The target is a DnaJ-domain-containing protein from Mucorineae.

Target sequence: MQSIFDLKKEEDLYSILNCVDSSTSEQIRTEYKRLALQHHPDKNSNSAQFDKIKAAYDILGDPAKRALYDRWKASGLIIPFSQFAQLGTHAQFIGNHYHLS

Starting binder sequence: MSPLEMRILMIQITVLILMLIIDFLMRRVKRLQKEPTPENKKIIKRLARIINKLIKVAEKLVDILAPLNQELEAIRARRNEGGGGEEEEEQ

A model of the two together, with the target as the first chain:
């Protein structure tokens, strides 16, 4: 029995990197390197899979972005993570340029 | 739809609307940055304060969603435990 509130919206970034949400940053980095070599475009592999691996690491390899992803995932927000992540980007831009307290 | 589901839906919609407003105001800020006159810098500062407040409200609402979704999952687990028997949900 599935409702709109139970839908899994996006492929889990941890699953893309063969990791779990309790993985250390070093474990995530190790899996990223392994997967990036396995799916490197020079091996005549589909570049879409390599792009997914790279995009996942771009988020999970950065502690600040990872914290946002974990927060989004825990909330059950149906808005895509890419839109939610813009809040952090906007906050950083405003703080860096206009010295708000 | 249950009162809990209604509350979750309303919070989801509110966050979406806030994010749209924030994006709109950010575009205004970036346009004004291209012509950094003293008056435009003043307007940008006002917009930045508003944007910051809206971001904080949105983040609080996102934090409220997690326990509400947990509660909804717990309610649904109890109903599944009943083996699809009687339901007390009404209109």
């Amino acid at each position: 029995m599935q409702s709109i509130f139970d839908l899994k919206k996006e492929e889990d970034l941890y699953s893309i990197l063969n990791c779990v949400d309790s993985s250390t940053s070093e474990q995530i980095r190790t899996e990223y390197k392994r997967l990036a070599l396995q799916h490197h475009p020079d091996k005549n592999s589909n570049s879409a899979q390599f792009d997914k691996i790279k995009a996942a690491y771009d988020i999970l390899g950065d502690p600040a972005k990872r914290a946002l992803y974990d927060r989004w995932k825990a909330s059950g927000l149906i808005i895509p993570f890419s839109q939610f992540a813009q809040l952090g980007t906007h906050a950083q831009f405003i703080g860096n340029h206009y010295h708000l307290s | 739809m249950s009162p809990l589901e209604m509350r979750i839906l309303m919070i989801q919609i509110t966050v979406l609307i806030l994010m749209l407003i924030i994006d709109f105001l950010m575009r205004r800020v970036k346009r004004l940055q291209k012509e950094p006159t003293p008056e435009n810098k003043k307007i940008i500062k006002r917009l930045a304060r508003i944007i910051n407040k809206l971001i904080k409200v949105a983040e609080k609402l996102v934090d409220i969603l997690a326990p509400l979704n947990q509660e909804l999952e717990a309610i649904r687990a109890r109903r599944n435990e009943g083996g699809g028997g009687e339901e007390e949900e009404e209109q």

All the structures and binding outcomes here are computed, and none has been measured.

## Variant 1

Binder methionine 26 goes to leucine, valine 62 to glutamate and aspartate 63 to alanine. Predicted binding falls far behind that of the current lead, the starting design. In the lead, Met26 rests against the target's His90, Phe93 and Ile94, Val62 meets its Phe84, and Asp63 forms a salt bridge with its Arg71. The variant has no reliable placement, so its contacts cannot be read. A charge beside Phe84, a shorter residue 26 and the missing salt bridge could all contribute.

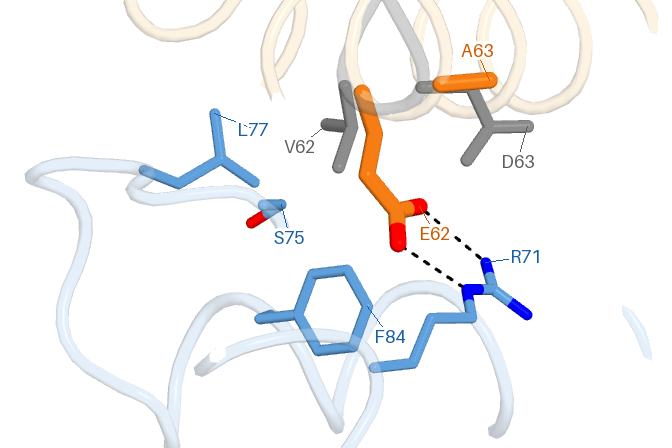
Valine 62 to glutamate and aspartate 63 to alanine near target Arg71, Ser75, Leu77 and Phe84, with old side chains gray, new ones orange and target residues blue. The close-ups each come from a single predicted structure, whose polar contacts are dashed; the discussion ignores those that don't recur across predictions.

## Variant 2

Here glutamine 12 goes to asparagine, methionine 19 to isoleucine and glutamine 33 to glutamate. Against the current lead, this likely ties on binding. Asn12 keeps the hydrogen bond to the target's Ile78 backbone but loses Gly76 and Leu77. Ile19 holds target Ile79 and Leu87 while giving up Gln83 and Phe84, and Glu33 still hydrogen-bonds to target Tyr98. The surviving contacts seem sufficient.

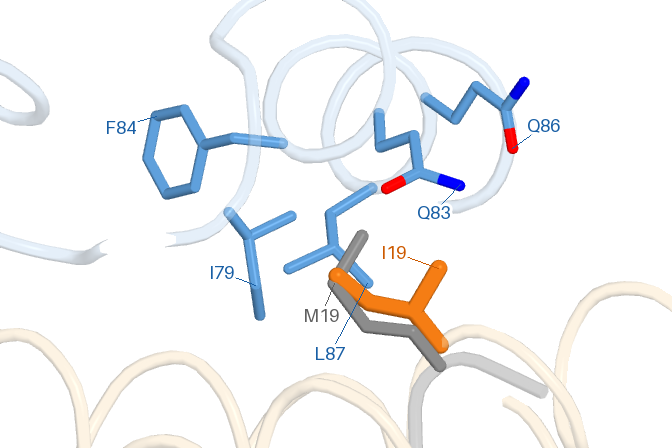
Methionine 19 to isoleucine among target Ile79, Gln83, Phe84, Gln86 and Leu87.

## Variant 3

With glutamate 5 to isoleucine and lysine 30 to phenylalanine, the binder is predicted to bind about as tightly as the lead. Both sit on its first helix. Position 5 makes no lasting contact either way. Phe30 lies against the target's Phe93, which the lysine only grazed, but the aromatic pairing brings no evident gain.

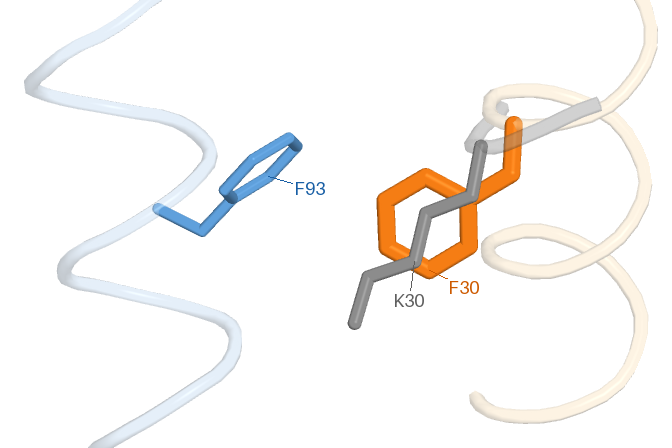
Lysine 30 to phenylalanine beside target Phe93.

## Variant 4

The substitutions are leucine 16 to phenylalanine, asparagine 52 to threonine and aspartate 63 to asparagine. Neither variant nor lead emerges as the better predicted binder. Phe16 covers the target's Ile79 as leucine did, and Thr52 only brushes target Ile94 and Leu100. Asn63 replaces the salt bridge to target Arg71 with a hydrogen bond, suggesting that a neutral polar partner will do.

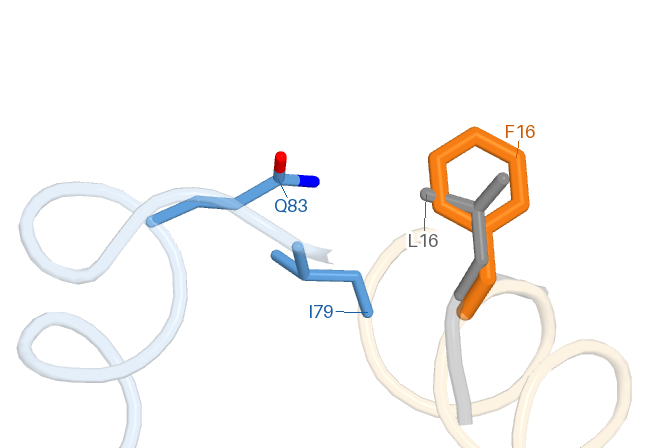
Leucine 16 to phenylalanine near target Ile79 and Gln83.

## Variant 5

Leucine 16 to phenylalanine returns, with asparagine 52 to lysine and leucine 65 to asparagine. Modelled binding trails that of the current lead. Phe16 still meets the target's Ile79, and Lys52 gains packing and a backbone hydrogen bond at its Leu100. On the second helix, Asn65 trades leucine's packing against target Ser75 and Leu77 for a bond to the Ser75 backbone. Binder Val15 also loses Leu77, and binder Asn69 its bond to Ser75. I suspect this loosening around the target loop, though Lys52 cannot be excluded.

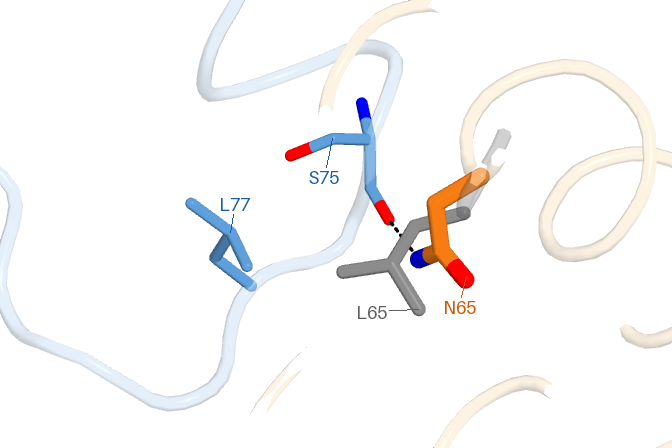
Leucine 65 to asparagine beside target Ser75 and Leu77.

## Variant 6

Next are lysine 45 to glutamate and leucine 72 to glycine, both on the second helix. Against the current lead, a tie in binding is expected. Neither position engages the target steadily, before or after. Binder Asn69 loses its hydrogen bond to the target's Ser75 backbone, so that bond alone appears dispensable.

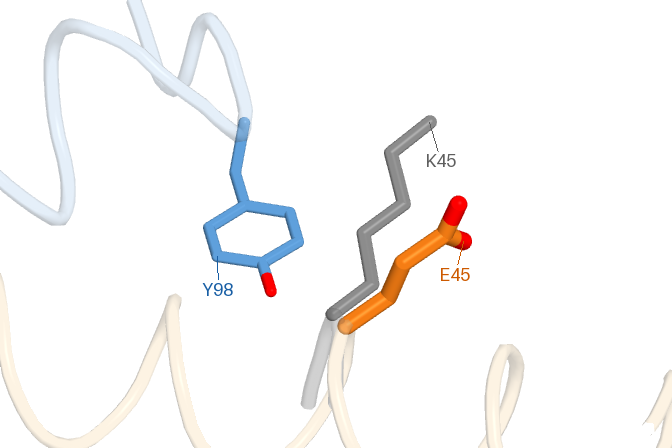
Lysine 45 to glutamate, with target Tyr98.

## Variant 7

With aspartate 23 to asparagine, methionine 26 to arginine and valine 62 to histidine, the binder is predicted to bind far less tightly. Asp23 only skims the target's Gln86 and His90 in the lead, and the variant finds no dependable binding position. Arginine brings charge toward target Phe93 and Ile94, and histidine a bulky polar ring toward its Phe84. As in variant 1, positions 26 and 62 change together, so either or both may matter.

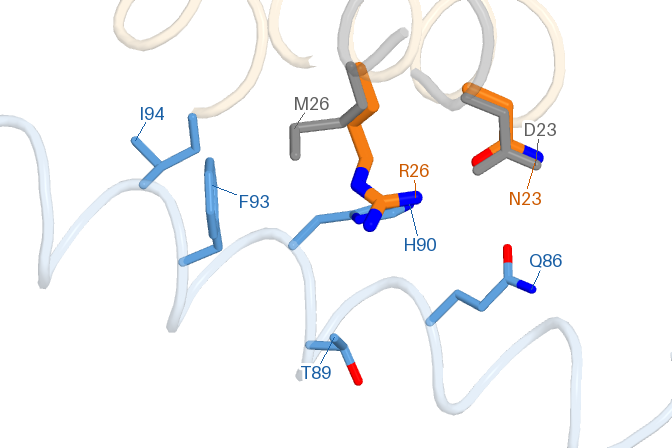
Methionine 26 to arginine and aspartate 23 to asparagine, laid onto the earlier design's pose near target Gln86, Thr89, His90, Phe93 and Ile94.

## Variant 8

Leucine 16 goes to isoleucine and alanine 48 to lysine. The predictions favor neither this variant nor the lead. Ile16 adds the target's Ile78 to its Ile79 contact. Lys48 keeps target Ile94 but loses Tyr98, as do binder Gln33 and Ile44, while binder Met19 leaves target Gln83. That so much can go without a penalty suggests Tyr98 is peripheral.

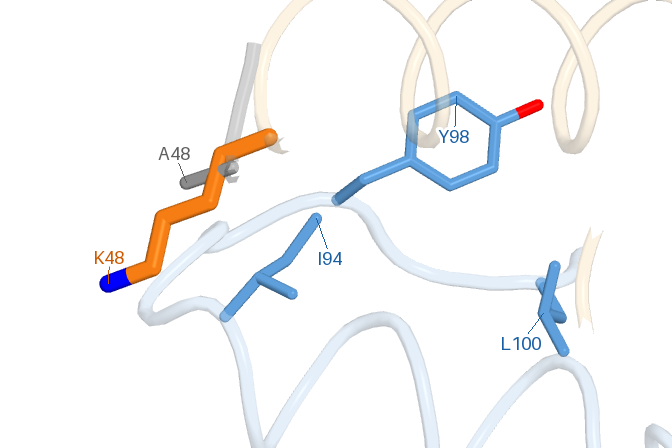
Alanine 48 to lysine near target Ile94, Tyr98 and Leu100.

## Variant 9

This variant takes glutamine 12 to methionine, asparagine 69 to threonine and glutamate 73 to glycine. Its computed binding resembles the current lead's. Met12 cannot make glutamine's hydrogen bonds to the target's Gly76 and Ile78 backbone, and touches only Leu77. Thr69 keeps the bond to target Ser75 and adds packing there, perhaps compensating. Position 73 stays out of the interface.

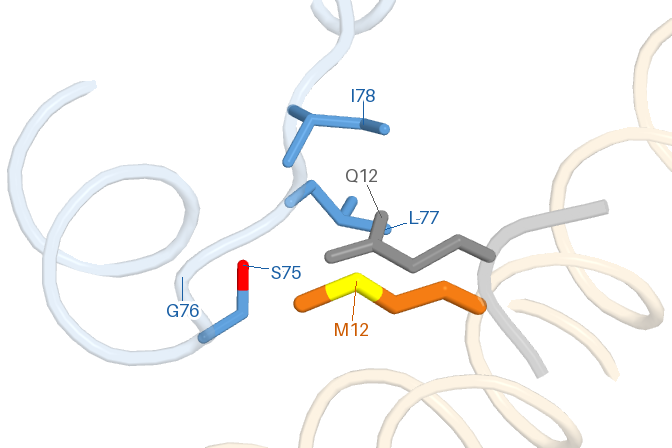
Glutamine 12 to methionine beside target Ser75, Gly76, Leu77 and Ile78.

## Variant 10

Now leucine 9 goes to phenylalanine, isoleucine 22 to threonine and asparagine 52 to serine. Set against the lead, this likely draws on binding. The larger Phe9 reaches the target's Ile4, Thr22 preserves isoleucine's contact with its His90, and Ser52 remains marginal at its Leu100. Threonine is branched like isoleucine, which may explain the easy exchange.

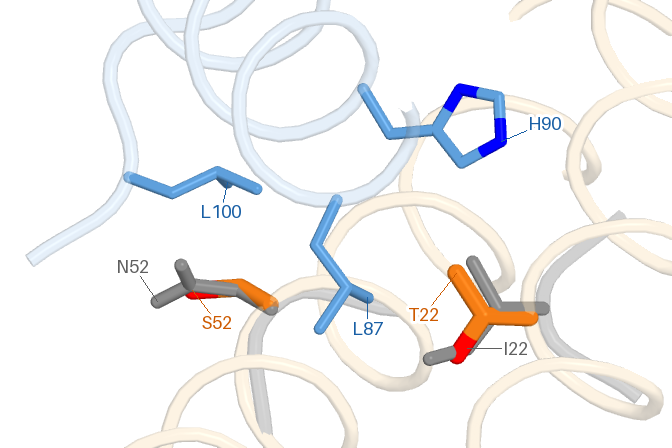
Isoleucine 22 to threonine and asparagine 52 to serine, with target Leu87, His90 and Leu100.

## Variant 11

With aspartate 63 to serine, leucine 65 to valine and asparagine 69 to glutamate, the modelled binder holds the target less tightly. Ser63 gives up the target's Arg71, and the shorter Val65 keeps its Ser75 but not Leu77. Glu69 rests against target Ser75 and Gly76 without asparagine's hydrogen bond, and binder Met19 loses target Gln83. Both replacements of Leu65 accompany a predicted drop, implicating it, though losing Arg71 could matter as much.

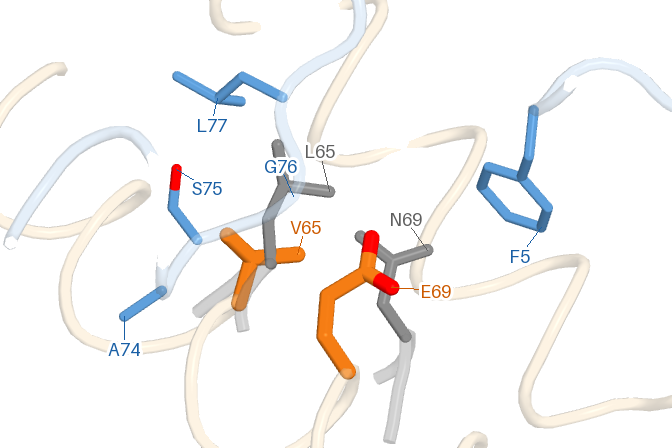
Asparagine 69 to glutamate and leucine 65 to valine near target Phe5, Ala74, Ser75, Gly76 and Leu77.

## Variant 12

Asparagine 52 goes to glutamine, isoleucine 55 to serine and glutamate 59 to glutamine. Of the two designs, the current lead is the better predicted binder. Ile55 fits against the target's His90 and Ala91, whereas serine merely grazes its Leu87. Gln52 remains marginal at target Leu100, as does Gln59 at Arg71 and Leu87. Binder Leu9 gains target Ile4, and binder Ala48 loses Tyr98. Removing hydrophobic bulk at 55, in the middle of the interface, is the likeliest cause.

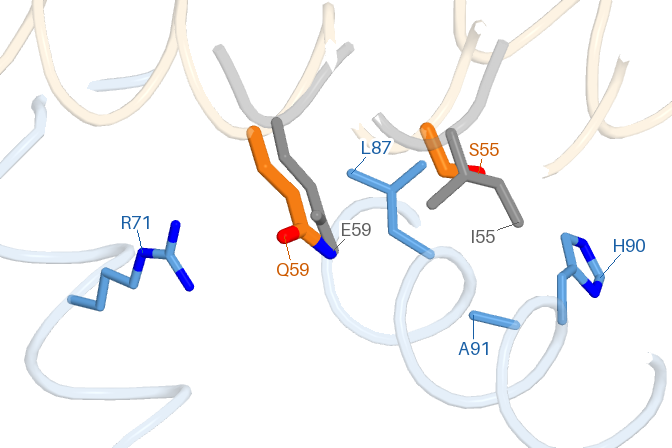
Isoleucine 55 to serine and glutamate 59 to glutamine near target Arg71, Leu87, His90 and Ala91.

## Variant 13

These substitutions all shorten side chains: isoleucine 22 to valine, glutamine 33 to asparagine and isoleucine 44 to valine. Predicted binding is on a par with the lead's. Val22 retains the target's His90 and Val44 its Tyr98. Asn33 falls short of the hydrogen bond to Tyr98, again suggesting that this edge is forgiving.

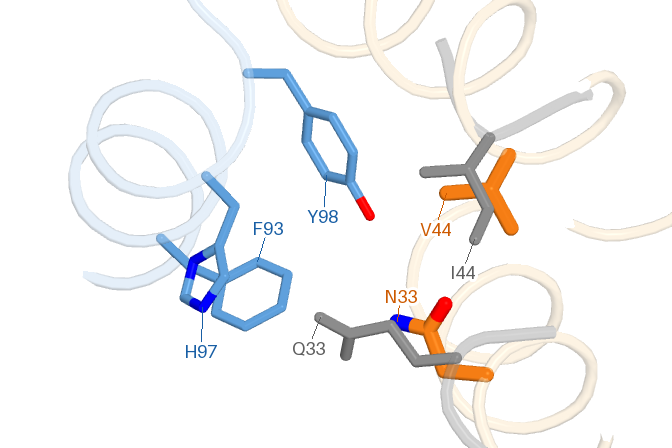
Glutamine 33 to asparagine and isoleucine 44 to valine near target Phe93, His97 and Tyr98.

## Variant 14

Isoleucine 44 to valine is now paired with glutamate 59 to leucine. Against the current lead, this likely wins on binding. Val44 meets the target's Tyr98 as isoleucine did. Glu59 hardly reached target Arg71, but leucine settles against both Arg71 and Phe84. Arginine's stem is nonpolar, so it and the ring offer a good surface for leucine. Since Val44 also appeared in a tie, Leu59 is the probable source of the gain. Both substitutions carry forward in the new lead.

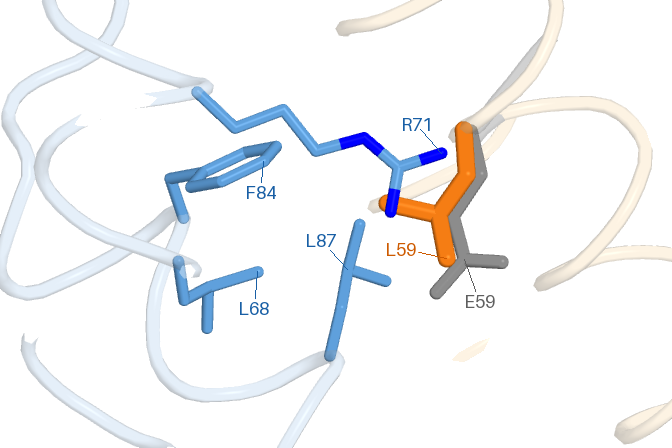
Glutamate 59 to leucine among target Leu68, Arg71, Phe84 and Leu87.

## Variant 15

With methionine 19 to valine, alanine 48 to lysine and isoleucine 51 to alanine, the binder is expected to bind about as tightly as the current lead. Val19 keeps only the target's Leu87, which binder Ile22 now also reaches. Lys48 again holds target Ile94 without Tyr98, and Ala51 nearly loses Ile94. The contacts do not explain why this thinning costs so little.

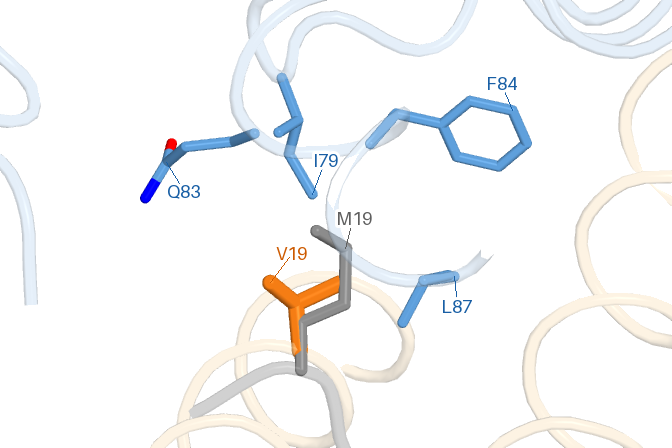
Methionine 19 to valine among target Ile79, Gln83, Phe84 and Leu87.

## Variant 16

Glutamate 5, isoleucine 11 and glutamine 70 each go to lysine. Between this variant and the current lead, the better predicted binder is the variant. Lys5 lies along the target's Gln2 and Phe5, where glutamate made no lasting contact, while positions 11 and 70 remain uninvolved. Binder Arg76 gains a hydrogen bond to the target's Phe5 backbone. Binder Asn69 shifts its bond from target Ser75 to the Ala74 backbone and now rests against Ser75, while binder Leu65 loses target Leu77. Engaging the target's N-terminal end plausibly outweighs that loss, but no single lysine can be credited. All three are kept.

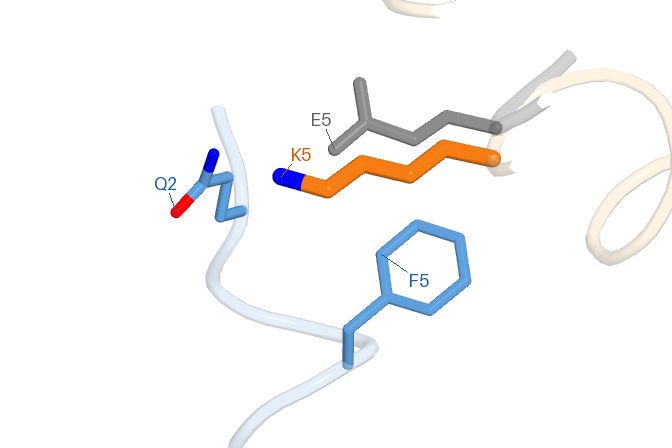
Glutamate 5 to lysine beside target Gln2 and Phe5.

## What the target wants

Variant 16 is the best design overall, with predicted binding far better than the start and a confidently modelled interface. It carries Lys5, Lys11, Val44, Leu59 and Lys70.

Final binder sequence: MSPLKMRILMKQITVLILMLIIDFLMRRVKRLQKEPTPENKKIVKRLARIINKLIKVALKLVDILAPLNKELEAIRARRNEGGGGEEEEEQ

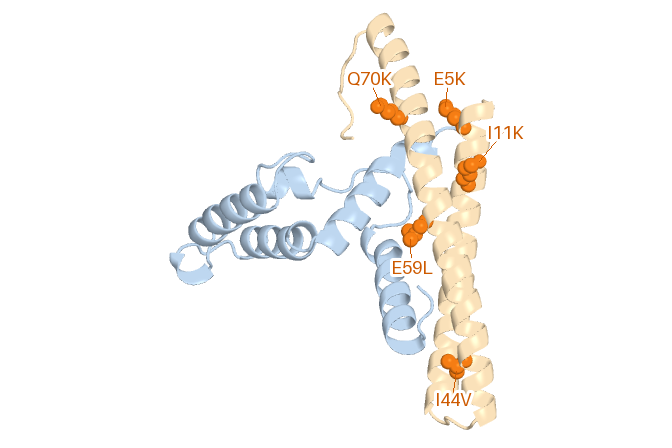
The final complex, with the target pale blue, the binder pale orange and side chains that differ from the start as orange spheres.

The predictions favor a hydrophobic face along the target's helix from Phe84 to Ile94, with binder Met26 at His90, Phe93 and Ile94, Ile55 at His90 and Ala91, and Leu59 and Val62 at Arg71 and Phe84. They also favor keeping binder Leu65 beside target Ser75, and aspartate or asparagine at 63 to pair with Arg71. The target's N-terminal end appears worth engaging, as binder Lys5 and Leu72 do at Phe5, and binder Arg76 does through a salt bridge to Asp6.

Binder positions 16 and 19 accept other hydrophobic residues, and 12, 22, 33, 44 and 48 tolerate change. The predictions argue against polar or charged residues at 26, 55 and 62, and against shortening 65, though each of those was tried only alongside other substitutions.